Edits to a minibinder against a peptidase C51 domain-containing protein

Target, from Arsenicibacter rosenii (possibly one domain of the protein): MTPPDSVLEARRACILRATASQAYVVEKTGRNDHPQIYEYFRVAGFPNAKSWDWHGRAWCGVFVYWAAKECGCVLPKGNYAMVLTWQNLKSFRLLPGEIPKPADVVTYKPYSHVEYVNIWPPDPRKLFFYADGGNTGGSVKTQIMVLRRKADVKTVIRIVR

Starting binder, 69 residues: SELERLEKILKDLNDQAQDVIHIYREEKREMEAAGASAGSLERLYRAYMKKLKKIKKQKQKVIDKIEAL

A model of the two together, with the target as the first chain:
């Protein structure tokens, strides 16, 4: 039961509007400590994250989860604070040769991180794409349309179905 | 090396774009909280998009040079 393409495209647009709306989020002390970050955790099922040791509040996974829930995506049960949870969504994973689309979810080889694709140039000779994410690469802030290397991508997960 | 020089420029442009985006979103939130008119919000958006377009074009020139190496 696949929704019409117009519904899928609206959901992709919803996700990227949701991520863009979060561009103001910057950690207050560099310790994963913005009220909106606690909201990402609450939506992901962790209402007490504010009281955790801050090292346990890495938020790239729950950022991606928050936008998915804002836009009506249905995901299996899991701990979406963990990058590995996203990476292990095998039934959602693109096969080799399939081209990523806006709002597909990516994980990376060089580091433990998860983001949305914003723009993926389809020409395989193009080396870069743009991503939206939180807590990126040791960053203390949301990054929107951040440039990434296609070669660094480990998995692509299509959650808009 | 030329690649190292181009990659440093690209990183700097990437950082500039993030600053522009962050500032726009913060200004938008402040203006909305203050009851700013739709016209004022539209002018802010257009200025923001203009800055982003310029940076995106600059990034593309650098990307093209890297891809040509």
């Amino acid at each position: 039961m696949t929704p019409p393409d117009s519904v899928l495209e609206a959901r992709r647009a919803c996700i990227l509007r949701a991520t863009a709306s979060q561009a103001y989020v910057v950690e207050k002390t560099g310790r994963n400590d913005h009220p909106q970050i606690y909201e990402y955790f609450r939506v992901a099922g962790f209402p007490n994250a504010k009281s955790w040791d801050w090292h346990g509040r890495a938020w790239c996974g729950v950022f991606v989860y928050w936008a998915a829930k804002e836009c009506g995506c249905v995901l299996p049960k899991g701990n979406y604070a963990m990058v590995l949870t996203w990476q292990n969504l095998k039934s959602f994973r693109l096969l080799p040769g399939e081209i990523p689309k806006p709002a597909d979810v990516v994980t990376y080889k060089p580091y433990s991180h998860v983001e949305y694709v914003n723009i993926w140039p389809p020409d395989p000779r193009k080396l870069f794409f743009y991503a939206d994410g939180g807590n990126t690469g040791g960053s203390v802030k949301t990054q929107i349309m951040v440039l990434r290397r296609k070669a660094d991508v480990k998995t692509v997960i299509r959650i808009v179905r | 090396s030329e690649l190292e020089r181009l990659e440093k420029i690209l990183k700097d442009l990437n950082d500039q774009a993030q600053d522009v985006i962050h500032i726009y979103r913060e200004e938008k939130r402040e203006m909305e909280a203050a009851g700013a008119s739709a016209g004022s919000l539209e002018r802010l958006y257009r200025a923001y998009m203009k800055k982003l377009k310029k940076i995106k074009k600059q990034k593309q020139k650098v990307i093209d040079k890297i891809e040509a190496l």

The target site examined here comprised helical Ala20 and Ala23, loop residues Tyr24, Val26, Lys126 and Leu127, and strand residues Phe128, Tyr130, Gln143 to Leu147 and Arg149. The two-helix starting binder, the first incumbent, could not be placed reliably on the target. All structures and outcomes were computed rather than measured, and real binding may differ.

Candidate 1. The edit was methionine in place of Ile63, in the binder's second helix, where no contacts could yet be assigned. With it, the complex was predicted to be less stable. The binder still had no settled position, so contacts offered no explanation.

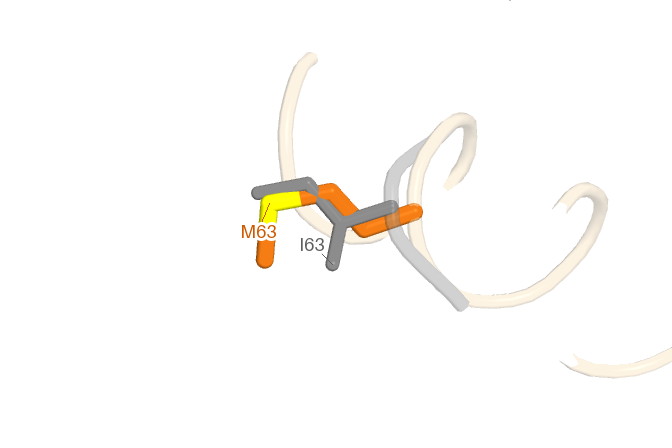
Methionine (orange) in place of Ile63 (gray), with the old binder overlaid on the new pose; target residues, blue in the close-ups, are too distant to appear. Dashes in these pictures mark polar contacts in a single prediction; the discussion ignores those that don't recur across predictions.

Candidate 2. Glycine went in place of Glu67, late in the second helix and also without known partners. Once this edit was made, the modelled interaction was undermined. Placement stayed uncertain, though glycine's flexibility may have loosened the helix end.

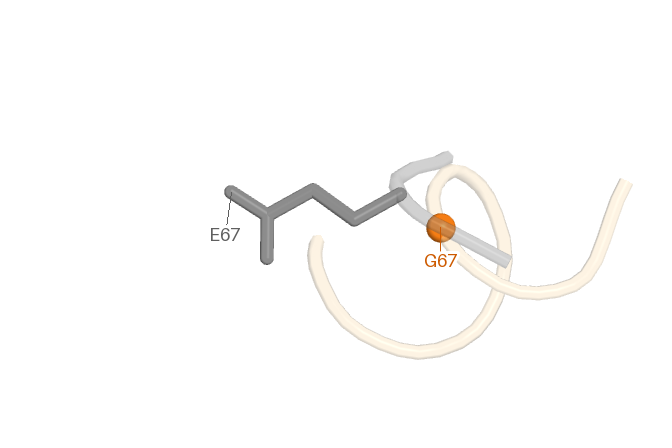
Glycine in place of Glu67, with the old binder overlaid on the new pose and no target residue in range.

Candidate 3. Threonine in place of Asp19 changed a first-helix residue with no assignable contacts. Built from the incumbent, this variant was expected to be the weaker binder. Again no dependable pose emerged to show why.

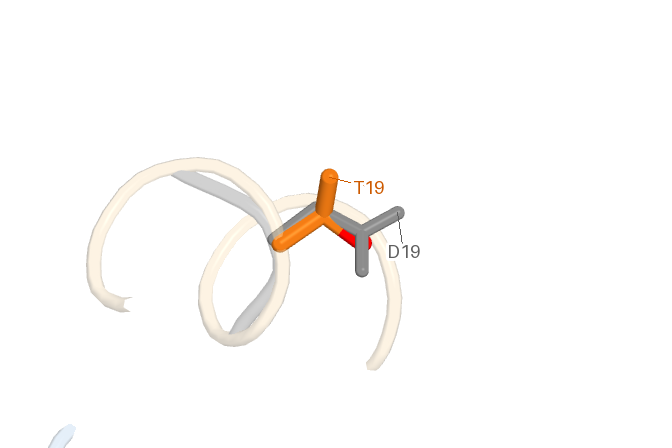
Threonine in place of Asp19, with the old binder overlaid on the new pose and no target residue nearby.

Candidate 4. The edit was phenylalanine in place of Leu52, a second-helix residue with no established partner. The predicted binding verdict was favorable, and this became the incumbent. The binder now took a defined position, with Phe52 against target Met145. An aromatic face suits methionine's flexible, sulfur-bearing side chain and probably provided an anchor.

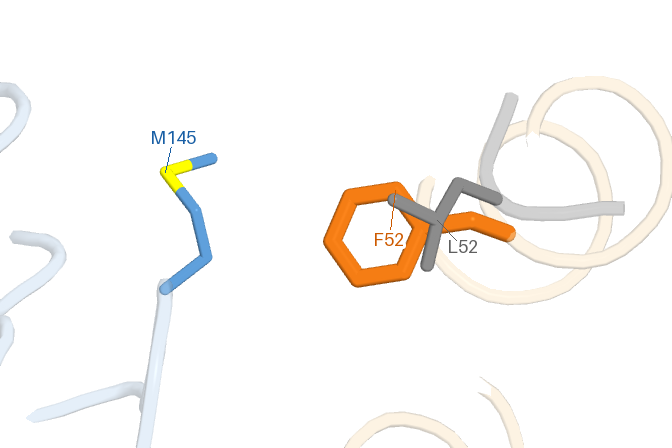
Phenylalanine in place of Leu52, with target Met145.

Candidate 5. Tyrosine went in place of Arg25, in the first helix. The arginine had rested against target Ala20, Ala23 and Tyr24 and hydrogen-bonded to the Ala20 backbone. Set against the incumbent, the variant was a stronger predicted binder and was carried forward. Tyr25 kept those neighbors without the hydrogen bond, and binder His22 gained contact with target Tyr24. A fairly rigid ring probably suited this largely nonpolar patch better than a flexible, charged chain.

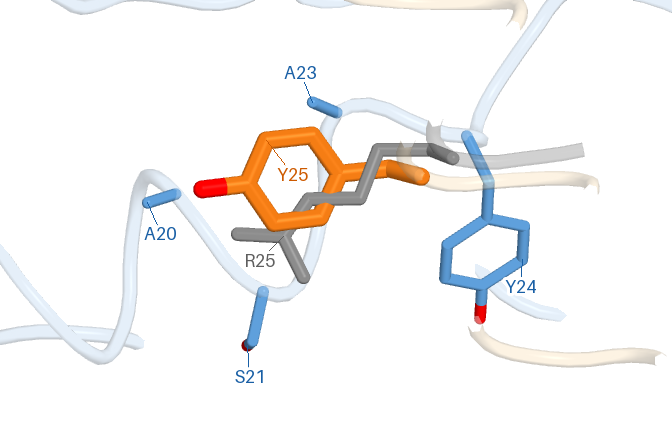
Tyrosine in place of Arg25, with target Ala20, Ser21, Ala23 and Tyr24.

Candidate 6. The edit was tyrosine in place of Ile21, which lay in the first helix against target Ile144. The complex was computed to be less stable, and Ile21 stayed. The tyrosine reached both Ile144 and Met145 on the target, so wider contact was not enough. Its bulk or hydroxyl may have fitted poorly where a compact aliphatic group had sat.

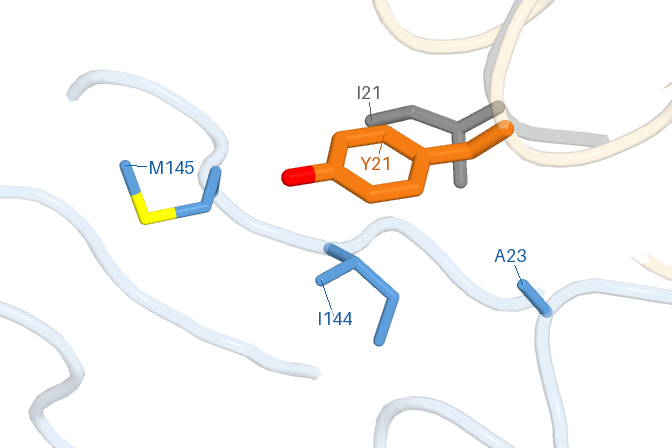
Tyrosine in place of Ile21, with target Ala23, Ile144 and Met145.

Candidate 7. Histidine went in place of Asn14, a first-helix residue that touched target Val146 and hydrogen-bonded to the backbone of target Leu147. The modelled interaction was strengthened, giving a new incumbent. His14 kept the Val146 contact but not the hydrogen bond. Binder Tyr25 gained contact with target Ile144, while binder Asp19 lost a salt bridge to target Lys141. A slight repositioning that improved nonpolar packing may have outweighed the polar losses.

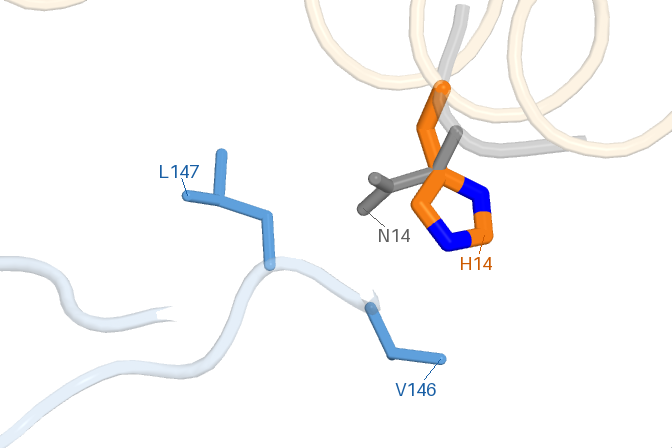
Histidine in place of Asn14, with target Val146 and Leu147.

Candidate 8. The edit was aspartate in place of Gln18, which reached from the first helix to target Gln143 and hydrogen-bonded to the backbone of target Ile144. This variant was predicted to be the weaker binder and was dropped. Asp18 still met Gln143 and formed a salt bridge with target Lys141, but the backbone bond disappeared, as did binder Leu10's contact with target Phe128. The charge pair apparently could not replace a longer amide able to bond with the strand.

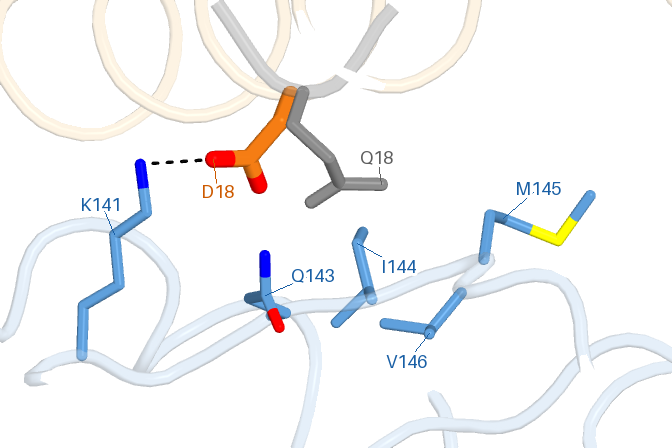
Aspartate in place of Gln18, with target Lys141 and Gln143 to Val146.

Candidate 9. Tryptophan went in place of Tyr25, which now sat against target Ala20, Ala23 and Ile144. The computed binding verdict was unfavorable, and tyrosine stayed. Trp25 touched target Ala20, Ser21 and Ala23 but left Ile144. The larger ring system probably could not settle into the same space.

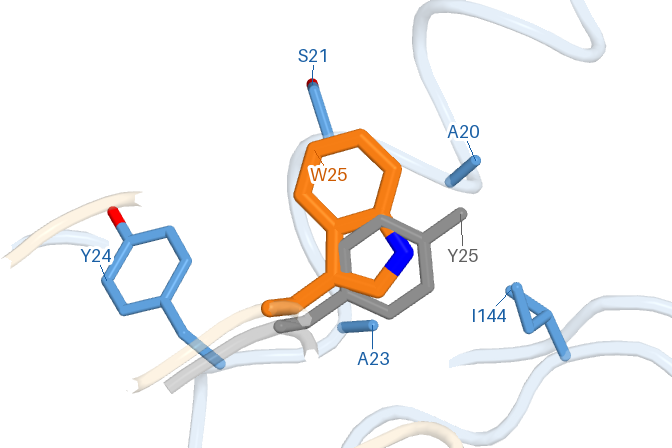
Tryptophan in place of Tyr25, with target Ala20, Ser21, Ala23, Tyr24 and Ile144.

Candidate 10. Methionine in place of Tyr25 altered the same contact with target Ala20, Ala23 and Ile144. Against the incumbent, it was a far weaker predicted binder and was discarded. Met25 lay against target Ser21, Ala23 and Tyr24, and binder Leu10 lost target Phe128. Hydrophobicity alone seemed insufficient without the shape of tyrosine's ring.

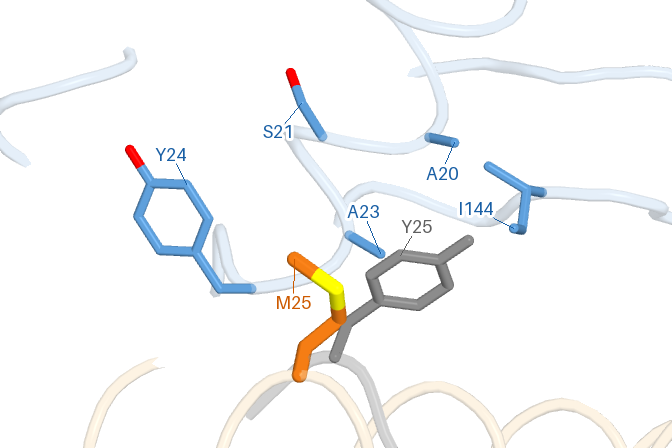
Methionine in place of Tyr25, with target Ala20, Ser21, Ala23, Tyr24 and Ile144.

Candidate 11. The edit was leucine in place of Gln18, the partner of target Gln143 and the Ile144 backbone. The complex was expected to be much less stable, so glutamine remained. The binder could no longer be placed reliably. Leucine's side chain cannot hydrogen-bond, and together with the aspartate result this suggested that the amide helped align the helix with the strand.

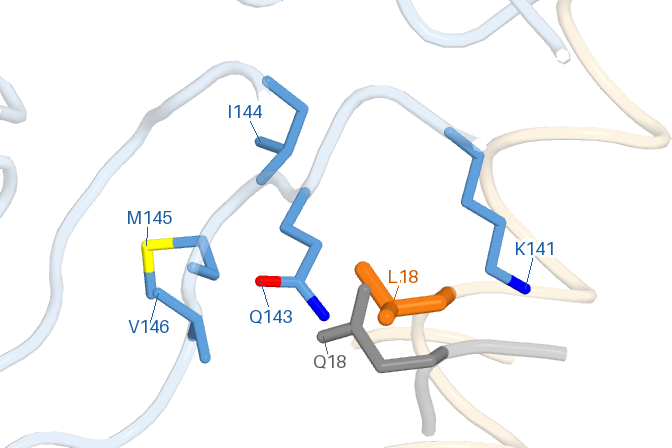
Leucine in place of Gln18, with target Lys141 and Gln143 to Val146.

Candidate 12. Asparagine went in place of Glu67. In the incumbent, the glutamate lay against target Lys126 and Leu127, forming a salt bridge with the lysine and a hydrogen bond with the leucine's backbone. The modelled interaction was severely undermined, and the edit was rejected. No dependable pose remained. Shorter and uncharged, asparagine probably could not secure this end of the helix to the loop.

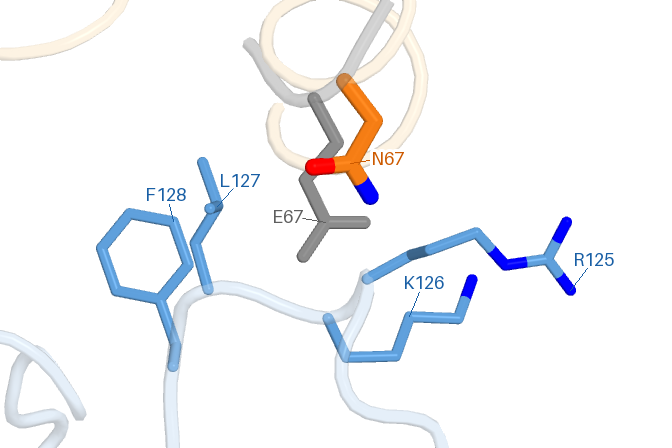
Asparagine in place of Glu67, with the variant overlaid on the earlier pose beside target Arg125 to Phe128.

Candidate 13. The edit was methionine in place of Lys59, a second-helix residue that only grazed target Tyr130, Met145 and Leu147. The variant was predicted to be the stronger binder and became the incumbent. Met59 settled against Leu147. Binder His14 gained side-chain contact and a backbone hydrogen bond with that same leucine, and binder Gln18 hydrogen-bonded to target Gln143, although binder His22 lost a bond to the target's Ala23 backbone. Removing a charge beside a hydrophobic surface probably let the helices seat more snugly.

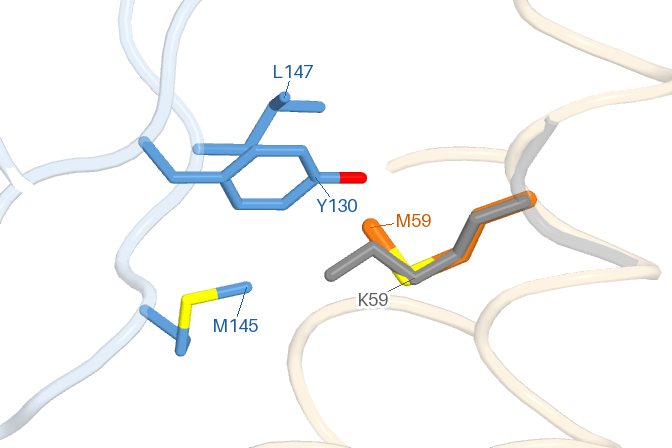
Methionine in place of Lys59, with target Tyr130, Met145 and Leu147.

Candidate 14. Aspartate went in place of Glu26, a first-helix residue with no persistent target contact. The predicted binding verdict was strongly unfavorable, and the incumbent stood. Asp26 had no lasting partner either, so contacts did not explain the drop. Aspartate's poorer tendency to form helices, right beside binder Tyr25, was one possible cause.

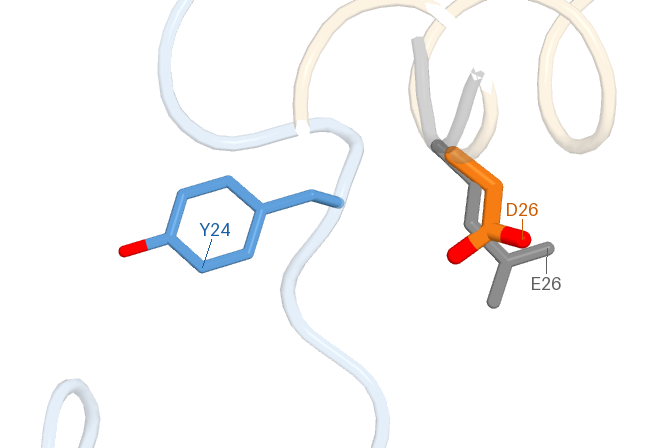
Aspartate in place of Glu26, with target Tyr24.

Candidate 15. Arginine in place of Tyr25 put the starting residue where the ring met target Ala20, Ala23 and Ile144. Set against the incumbent, the variant was a far weaker predicted binder and was not kept. Its placement became uncertain, although arginine had allowed a defined pose in candidate 4. The intervening edits may have made the interface more dependent on tyrosine.

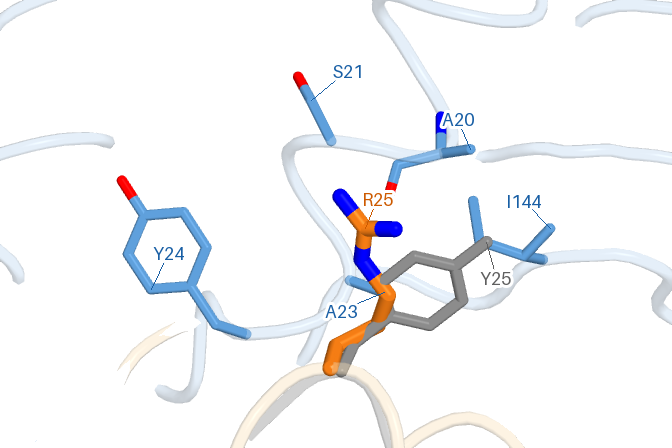
Arginine in place of Tyr25, with target Ala20, Ser21, Ala23, Tyr24 and Ile144.

Candidate 16. The edit was histidine in place of Arg29, which leaned from the first helix onto target Tyr24. The complex was computed to be about as stable as before, and the incumbent was retained. His29 kept the contact, perhaps because both side chains offer a flat group to an aromatic ring.

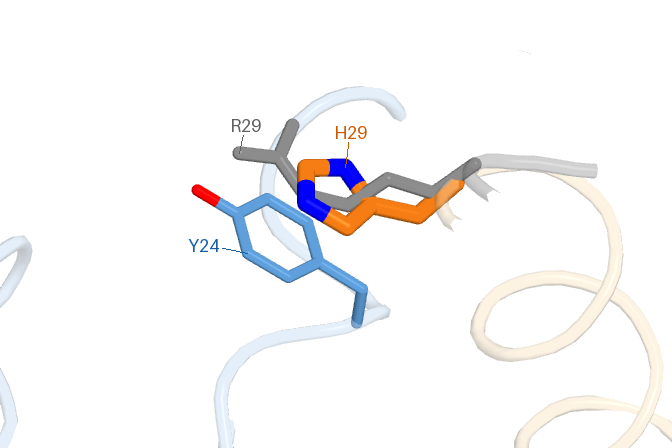
Histidine in place of Arg29, with target Tyr24.

Candidate 17. Alanine went in place of Glu4, early in the first helix and without a steady target partner. The modelled interaction was essentially preserved, and the incumbent stood. Ala4 also stayed clear of the target, consistent with a position outside the interface.

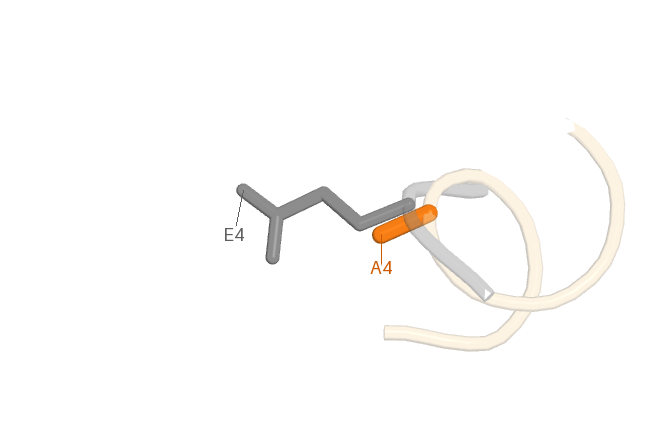
Alanine in place of Glu4, with no target residue close enough to draw.

Candidate 18. The edit was alanine in place of Glu26, which had no lasting hold on the target. The variant was expected to bind neither appreciably more strongly nor more weakly, and was not adopted. Ala26 just brushed target Tyr24, to which binder Arg29 gained a hydrogen bond. The charge at position 26 thus seemed dispensable, and tolerance of helix-friendly alanine fitted the suggested explanation for aspartate.

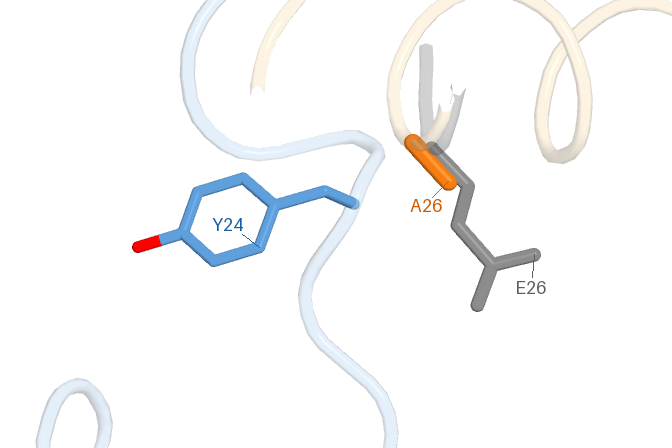
Alanine in place of Glu26, with target Tyr24.

The best design was candidate 13, carrying His14, Tyr25, Phe52 and Met59. It had a confidently modelled interface and was predicted to bind far better than the start.

Final binder: SELERLEKILKDLHDQAQDVIHIYYEEKREMEAAGASAGSLERLYRAYMKKFKKIKKQMQKVIDKIEAL

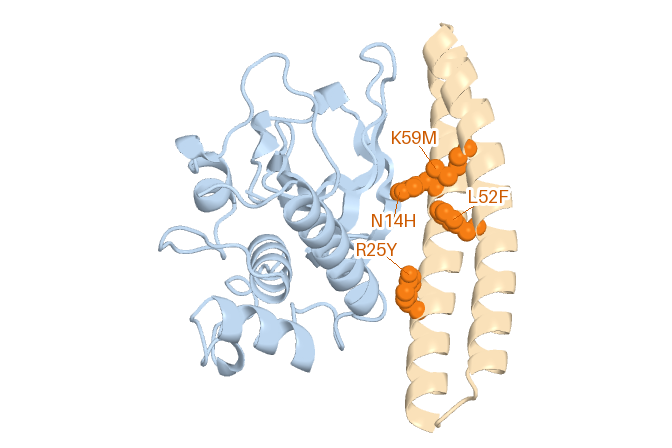
The final complex, with the target pale blue, the binder pale orange and side chains differing from the start as orange spheres.

Overall, the predictions favored nonpolar cover for the target's strands. That meant an aromatic ring at binder position 52 for target Met145, an uncharged hydrophobic chain at 59 for target Leu147, and compact isoleucine at 21 for target Ile144. Binder Leu10 and Ile63 covered target Phe128 and Leu147, while binder Lys56 lay along target Tyr130 and Met145. At binder position 25, against target Ala20, Ala23 and Ile144, tyrosine was preferred to tryptophan, methionine and arginine.

The predictions also favored precise polar contacts around this packing. Binder His14 bonded to the target's Leu147 backbone, Gln18 to its Gln143 and the backbone of Ile144 and Met145, and Glu67 to its Lys126 and Leu127 backbone. Binder Glu7 paired with target Arg149, though it was never varied. Binder positions 4 and 29 tolerated the edits tried, and 26 tolerated alanine. The changes to avoid, by these predictions, were removing the amide at 18, replacing the long acid at 67, adding bulk at 21 or 25, and putting aspartate at 26.